# Reshaping a minibinder for Immunity protein 30

The target is Immunity protein 30 from Marininema mesophilum, possibly just one domain of it. Its binding site is mostly helical and mixes acidic side chains with aromatic rings.

Target sequence: MYLEIGWPDFFKRGNEMIDSMDLIKELKDISLLETEDQCIKFEEIFAELYKRDDAKEYLEDLLEVFDDDVEAEEVMWSLLHYIETMPLHLLYKKILFKIEYLLNNAEYWTETIHYRMLNDDEAREVYKILFDDSNDQTKSLVKDLLNKIKNEDAVRFESKVDYVLGE

Starting 80-residue minibinder: MKREEIKRVFALIDNPFEKIVYEIIELVYMFKDGDDDLNPADKIIVRKIFYRVILELAEKDPSPEQIQETVEKILEELEE

A model of the two together, with the target as the first chain:
């Protein structure tokens, strides 16, 4: 019987331990979440990533999975909740490092992340420290983003945005 | 509901509230279908319920009982 298809998946512990980077590449390939099979695979991958302790090494690649054109937005929240389990300093350092990419490629999710950051006292404090240490281009992009949020809902966010952007 | 409004609604939830909602959903779901860990298909249903509960209740300061009643209603709708 010729079973070459699926051989790595059936035979060995080493072959059953798909590298975390390959799991994240699959997340990127299915990020539109247009079918039930894609949604199931997305959740299977996060179930596996939760069992591992190395996903923080790939946080930059995880951030690239966010897709503004996603159909099953409720399933994309598995990614958002997963990255929020990371140490906040690491998460926001990587977000700030990639802020231009994120704003250009995943603005909806980037805004969602920042709304949630502003609404969390600890997250806001960590973010402010990292923002203050950022270069001028990063600061300019973040100022534009946070001022957009302030203009959308000043009652809730004006003082929080002014705090982060202040001195 | 427009996407811009969805962002705002999800910004209103804080971590303790979100955690309570998620825990209630999992308990209701596991009691209806068994007591084992949720498989990936179950987690999709949990995500659908979570999303709808936040959109319906996040601005209403609901009690845990109100959350549970809403979760049960949505779960029944999804099983059809």
């Amino acid at each position: 019987m010729y079973l070459e298809i699926g051989w790595p998946d059936f035979f060995k512990r080493g072959n059953e331990m798909i590298d975390s980077m390959d799991l994240i590449k699959e997340l990127k390939d299915i990020s539109l979440l247009e079918t039930e099979d894609q949604c199931i695979k997305f959740e299977e991958i996060f179930a596996e990533l939760y069992k591992r302790d190395d996903a923080k090494e790939y946080l930059e690649d995880l951030l690239e999975v966010f897709d503004d054109d996603v159909e099953a937005e409720e399933v994309m929240w598995s990614l958002l909740h997963y990255i929020e389990t990371m140490p906040l300093h690491l998460l926001y350092k990587k977000i700030l490092f990639k802020i231009e990419y994120l704003l250009n490629n995943a603005e909806y999710w980037t805004e969602t992340i920042h709304y949630r950051m502003l609404n969390d006292d600890e997250a806001r404090e960590v973010y402010k420290i990292l923002f203050d240490d950022s270069n001028d281009q990063t600061k300019s992009l973040v100022k534009d983003l946070l001022n957009k949020i302030k203009n959308e809902d000043a009652v809730r966010f004006e003082s929080k945005v002014d705090y982060v952007l202040g001195e | 509901m427009k996407r811009e409004e969805i962002k705002r609604v999800f910004a209103l939830i804080d971590n303790p509230f979100e955690k309570i909602v998620y825990e209630i959903i999992e308990l209701v779901y596991m009691f209806k279908d068994g007591d084992d860990d949720l498989n990936p298909a179950d987690k999709i249903i949990v995500r659908k319920i979570f999303y709808r509960v936040i959109l319906e209740l996040a601005e209403k300061d609901p009690s845990p009982e109100q959350i549970q009643e809403t979760v049960e209603k949505i779960l029944e709708e999804l099983e059809e």

All structures and binding outcomes here are computer predictions, not measurements. Each step alters the best design so far, and its replacements carry forward only where stated.

## Step 1: R3P, A11S, I13W

Problem: Binder Arg3 contacts target Asp68, Glu73 and Tyr108, while binder Ala11 and Ile13 form backbone hydrogen bonds to target Asn119. Do these replacements sacrifice binding strength?

Solution: Yes, predicted strength falls sharply, and no reliable complex emerges. Losing the arginine may contribute, but the effects cannot be separated.

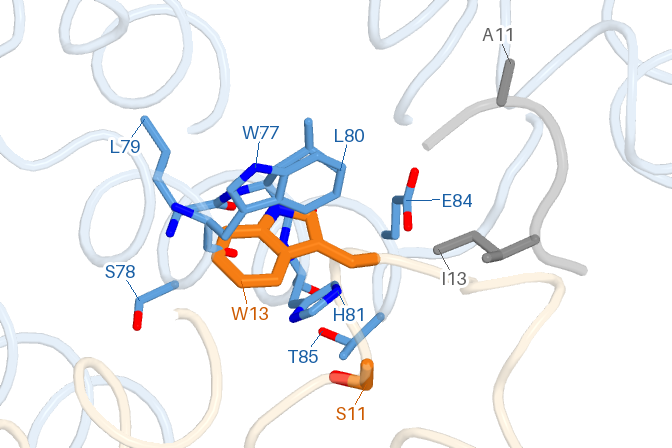
A11S and I13W are overlaid on the earlier pose near target Trp77 and His81, with old side chains gray, new ones orange and target residues blue. Dashes in these pictures mark polar contacts in a single prediction; some don't hold up in repeat predictions, and the text doesn't count them.

## Step 2: R3W, I6V, K43R

Problem: Binder Arg3 pairs with target Glu73, binder Ile6 grazes target Tyr108, and binder Lys43 rests against target Glu43. After these replacements, how well does the binder bind?

Solution: Probably far less well, as the model finds no convincing placement. One possible cause is that tryptophan cannot form a salt bridge.

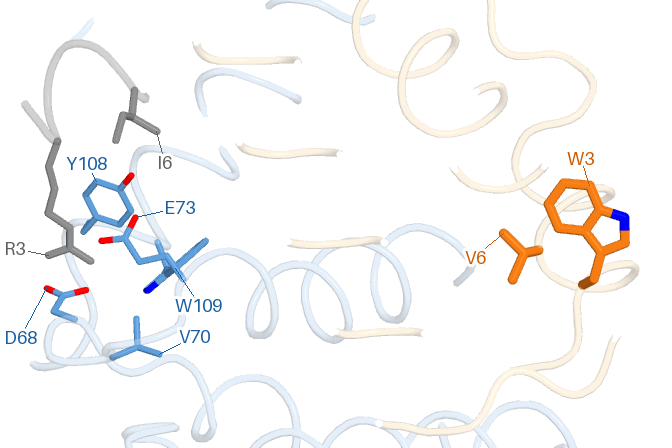
R3W and I6V are overlaid on the earlier pose near target Glu73 and Tyr108.

## Step 3: N15P

Problem: Binder Asn15, in helix 2, has no lasting target contact. Could proline tighten the hold?

Solution: No, the predicted hold stays similar. Proline meets target Asp120, and binder Lys7 settles against target Glu111 and Thr112, without evident benefit.

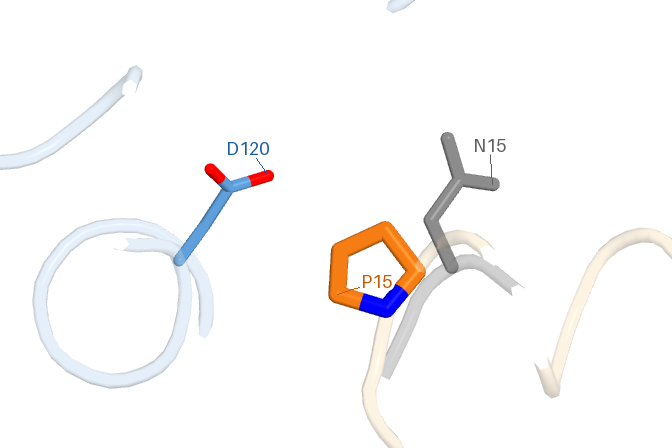
N15P appears beside target Asp120.

## Step 4: F50L

Problem: Binder Phe50, in helix 3, makes no persistent target contact. Does leucine sacrifice strength?

Solution: Yes, predicted strength drops, although leucine brushes target His81. The contacts do not explain the loss.

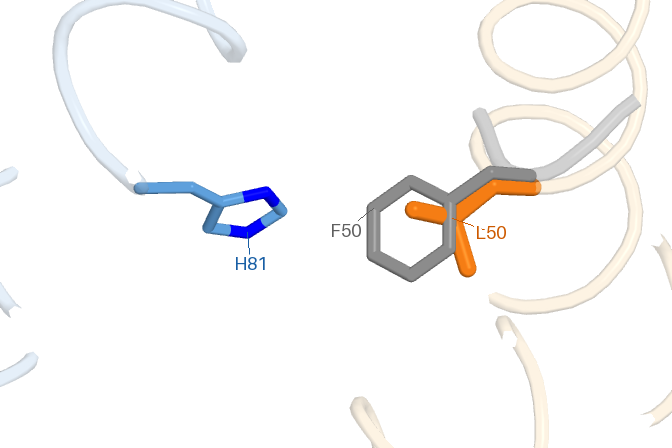
F50L appears near target His81.

## Step 5: R8A, E18R, Y51H

Problem: Binder Arg8 has no regular target partner, binder Glu18 bonds to target His81 and Arg116, and binder Tyr51 lies against target Glu73, Glu74 and Trp77. How well does this variant bind?

Solution: Probably much less well, with no dependable modelled complex. Arginine at position 18 may repel target Arg116.

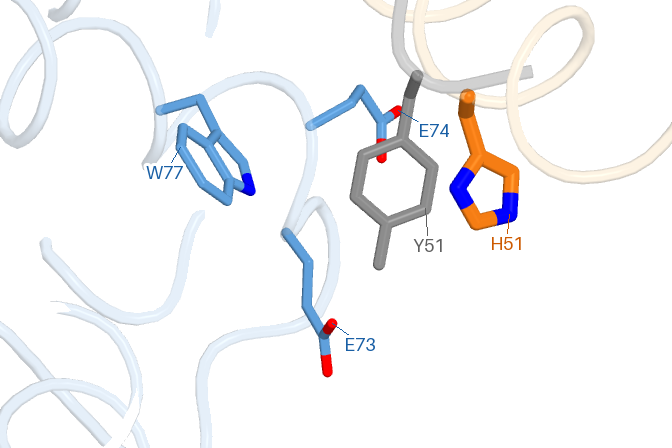
Y51H is overlaid on the earlier pose near target Glu73, Glu74 and Trp77.

## Step 6: D14G, E18T, P40R

Problem: Binder Asp14 skims target Asn119, binder Glu18 pairs with target Arg116, and binder Pro40 meets target Glu43 and Glu44. Could these replacements tighten the hold?

Solution: No, the predicted hold is far looser and the placement uncertain. Losing the glutamate's charge is one plausible cause.

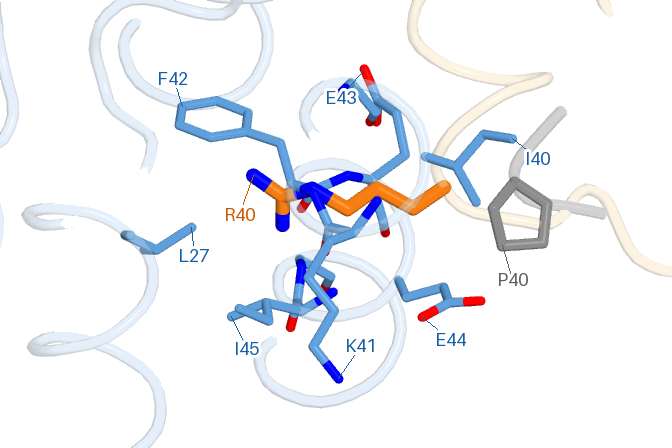
P40R is overlaid on the earlier pose near target Glu43 and Glu44.

## Step 7: V53A

Problem: Binder Val53, in helix 3, does not consistently touch the target. Does alanine sacrifice strength?

Solution: No, predicted strength is preserved. Alanine also stays clear, suggesting that valine's extra bulk matters little.

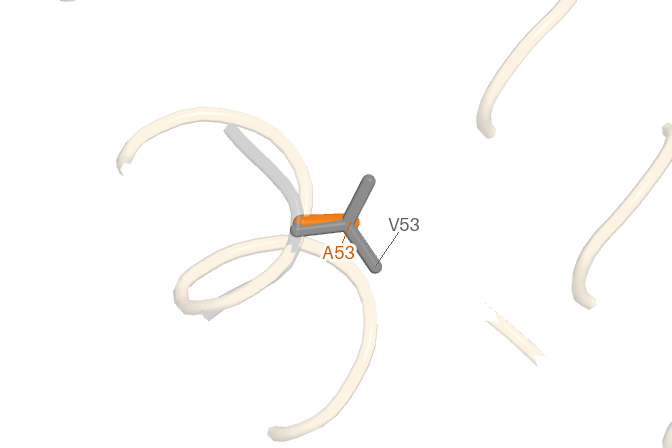
V53A appears with no target residue close enough to draw.

## Step 8: R3T, K7W, R47L

Problem: Binder Arg3 and Lys7 form salt bridges with target Glu73 and Glu111 respectively, and binder Arg47 hydrogen-bonds to target Ser78 and His81. How well does the binder bind afterward?

Solution: Probably far less well, with no credible modelled pose. Removing three positive charges likely suits this acidic surface poorly.

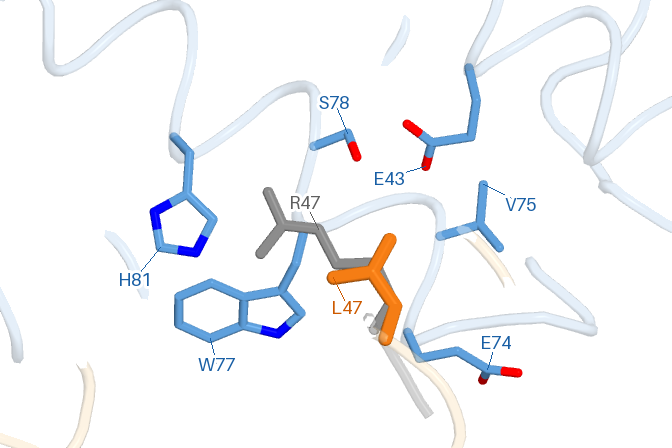
R47L appears near target Glu74, Ser78 and His81.

## Step 9: I44V

Problem: Binder Ile44, in helix 3, nestles against target Cys39, Ile40 and Val75. Could valine tighten the hold?

Solution: No, the predicted hold is much looser, with no settled pose. Valine is one carbon smaller, and the lost hydrophobic contact may matter in this particular design.

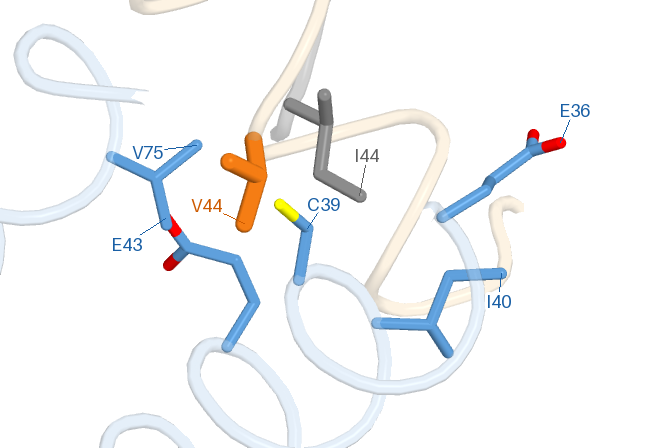
I44V is overlaid on the earlier pose near target Cys39, Ile40 and Val75.

## Step 10: E18M

Problem: Binder Glu18, in helix 2, hydrogen-bonds to target His81 and forms a salt bridge with target Arg116. Does methionine sacrifice strength?

Solution: Yes, predicted strength falls steeply, and no reliable complex remains. Like the arginine and threonine tried here, methionine lacks the carboxylate that these partners appear to need.

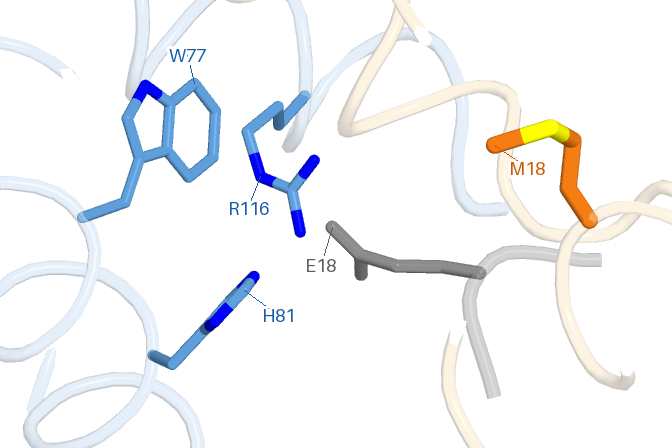
E18M is overlaid on the earlier pose near target His81 and Arg116.

## Step 11: R3Y

Problem: Binder Arg3, in helix 1, bonds to the backbone of target Asp68 and pairs with target Glu73. How well does the binder bind with tyrosine there?

Solution: Probably much less well, and the model cannot place it confidently. A neutral ring seems a poor substitute for arginine's charged, hydrogen-bonding tip.

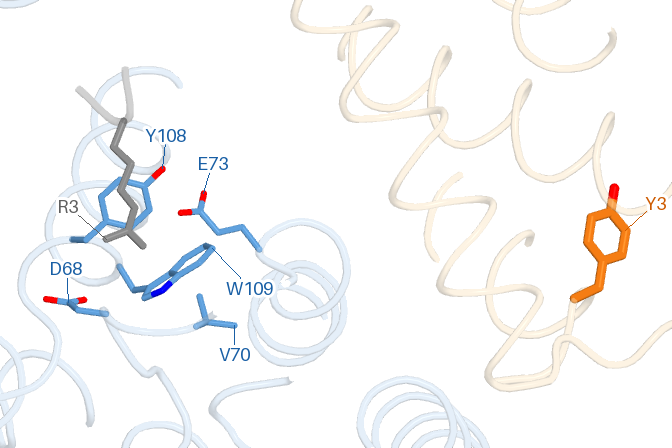
R3Y is overlaid on the earlier pose near target Asp68 and Glu73.

## Step 12: I6Y, N15P, I44V

Problem: Binder Ile6 grazes target Tyr108, binder Asn15 lacks a steady partner, and binder Ile44 meets target Cys39, Ile40 and Val75. Could this combination tighten the hold?

Solution: Yes, the predicted hold is far tighter, making this the best design so far, with all three replacements kept. Binder Tyr6 lightly touches target Glu73 and Tyr108, binder Pro15 brushes target Asp120, and binder Val44 retains target Cys39 and Ile40. Binder Arg3 and Lys7 also gain packing, so helix 1 may sit better.

Alone, N15P changes little and I44V is very harmful. That suggests a role for Tyr6 or for the combination, but I6Y is not tested separately.

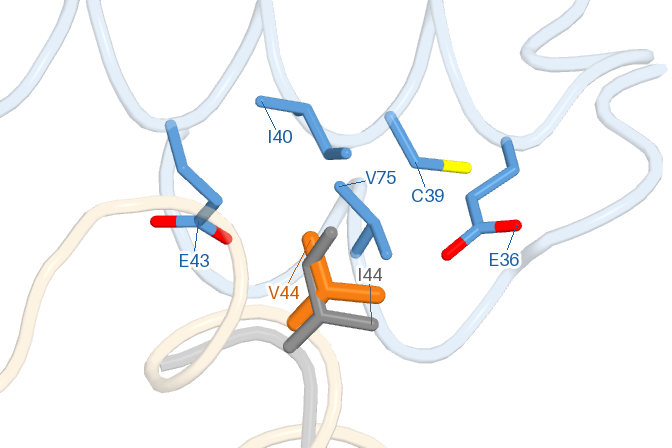
I44V appears near target Cys39, Ile40 and Val75.

## Step 13: A11I, Y22T, P40Y

Problem: Binder Ala11 lies against target Tyr115 and Arg116, binder Tyr22 has no stable target contact, and binder Pro40 meets target Trp7, Glu43 and Glu44. Do these replacements sacrifice strength?

Solution: Yes, the predicted loss is large, leaving no trustworthy pose. Bulkier residues at positions 11 and 40 may crowd the interface.

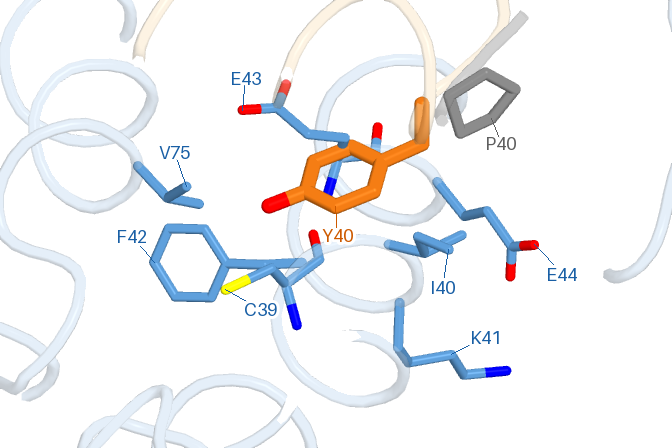
P40Y is overlaid on the earlier pose near target Glu43 and Glu44.

## Step 14: R3E

Problem: Binder Arg3 still engages target Asp68, Glu73 and Tyr108. After this charge reversal, how well does the binder bind?

Solution: Less well, the model predicts. Glutamate finds no lasting partner, and binder Lys7 loses some packing. The target's nearby acids probably repel the new charge.

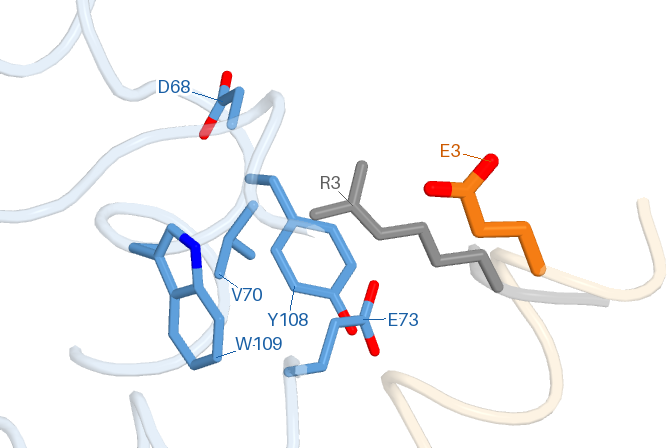
R3E appears near target Asp68, Glu73 and Tyr108.

## Step 15: F10R

Problem: Binder Phe10, in helix 1, rests on target Trp77 and forms a backbone hydrogen bond to target Arg116. Could arginine tighten the hold?

Solution: Yes, the predicted hold is tighter, and F10R joins the best design so far. Arginine lies against target Tyr108 and Tyr115, hydrogen-bonds to target Thr112 and the Tyr108 backbone, and takes over binder Lys7's salt bridge with target Glu111. Binder Tyr6 now covers target Trp77, so the design likely benefits from new polar bonds while keeping an aromatic contact there.

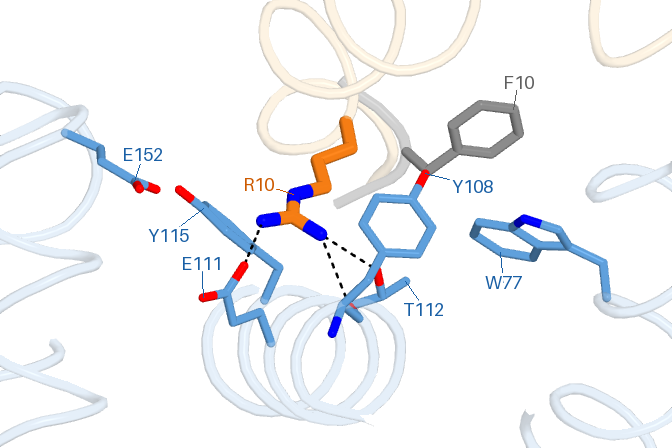
F10R appears among target Trp77, Tyr108, Glu111 and Thr112.

## Step 16: A11I, K19Y, K43M

Problem: Binder Ala11 touches target Tyr115, Asn119 and Phe157, binder Lys19 has no regular target partner, and binder Lys43 meets target Glu43. Do these replacements sacrifice strength?

Solution: Yes, predicted strength falls greatly, and the binder shifts. Binder Ile11 keeps only target Tyr115, binder Tyr19 stays unengaged, and binder Met43 touches target Trp7 and Glu43. Crowding by isoleucine would also fit step 13, but remains unproven.

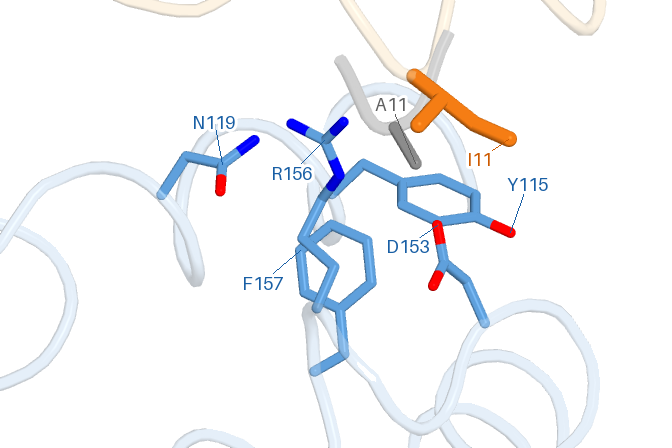
A11I appears near target Tyr115, Asn119 and Phe157.

## Step 17: E72R

Problem: Binder Glu72, in helix 4, lies outside the interface. How well does the binder bind with arginine there?

Solution: Binding is expected to weaken. Arginine gains no partner, and binder Asp14 loses its packing against target Asn119. The contacts leave this distant effect unexplained.

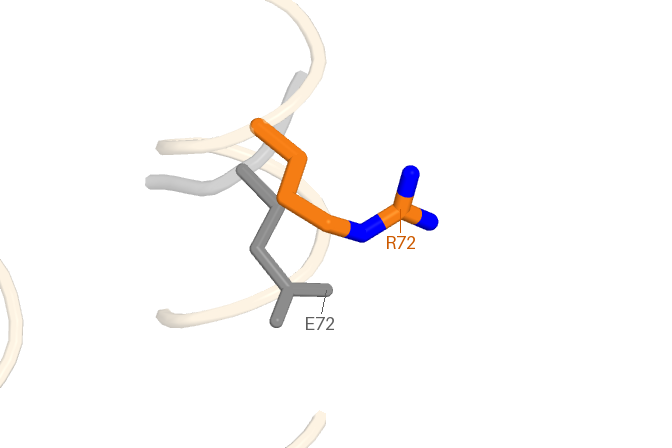
E72R appears with no target residue close enough to draw.

## What this target wants

The best design overall carries I6Y, F10R, N15P and I44V. It has a confidently modelled interface and is predicted to bind far better than the start.

Final sequence: MKREEYKRVRALIDPPFEKIVYEIIELVYMFKDGDDDLNPADKVIVRKIFYRVILELAEKDPSPEQIQETVEKILEELEE

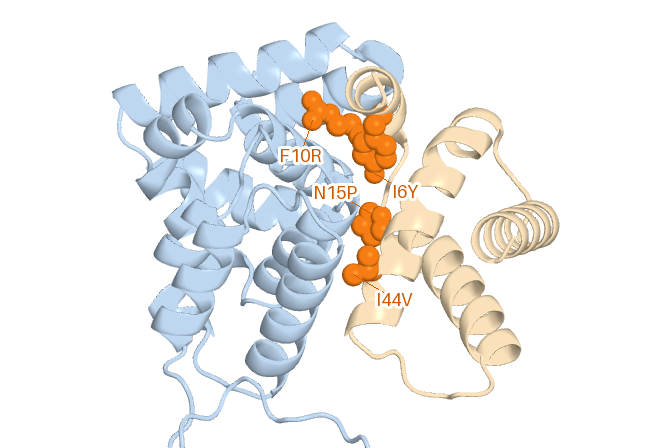
The final complex shows the target in pale blue, the binder in pale orange and the changed side chains as orange spheres.

The predictions favor arginines at binder positions 3 and 10, facing target Glu73 and Glu111, and glutamate at binder position 18, facing target His81 and Arg116. Single replacements support each choice.

Less directly, they favor aromatic binder Tyr6 and Tyr51 around target Trp77, compact binder Ala11 and Pro40, and binder Arg47 bonding to target Glu43, Ser78 and His81. Binder position 44 suits a hydrophobic side chain against target Cys39 and Ile40, though valine succeeds only alongside binder Tyr6 and Pro15.

They disfavor removing or reversing the paired charges, and probably adding bulk at binder positions 11 and 40. Binder Phe50 and Glu72 are also worth keeping, even without steady target contacts.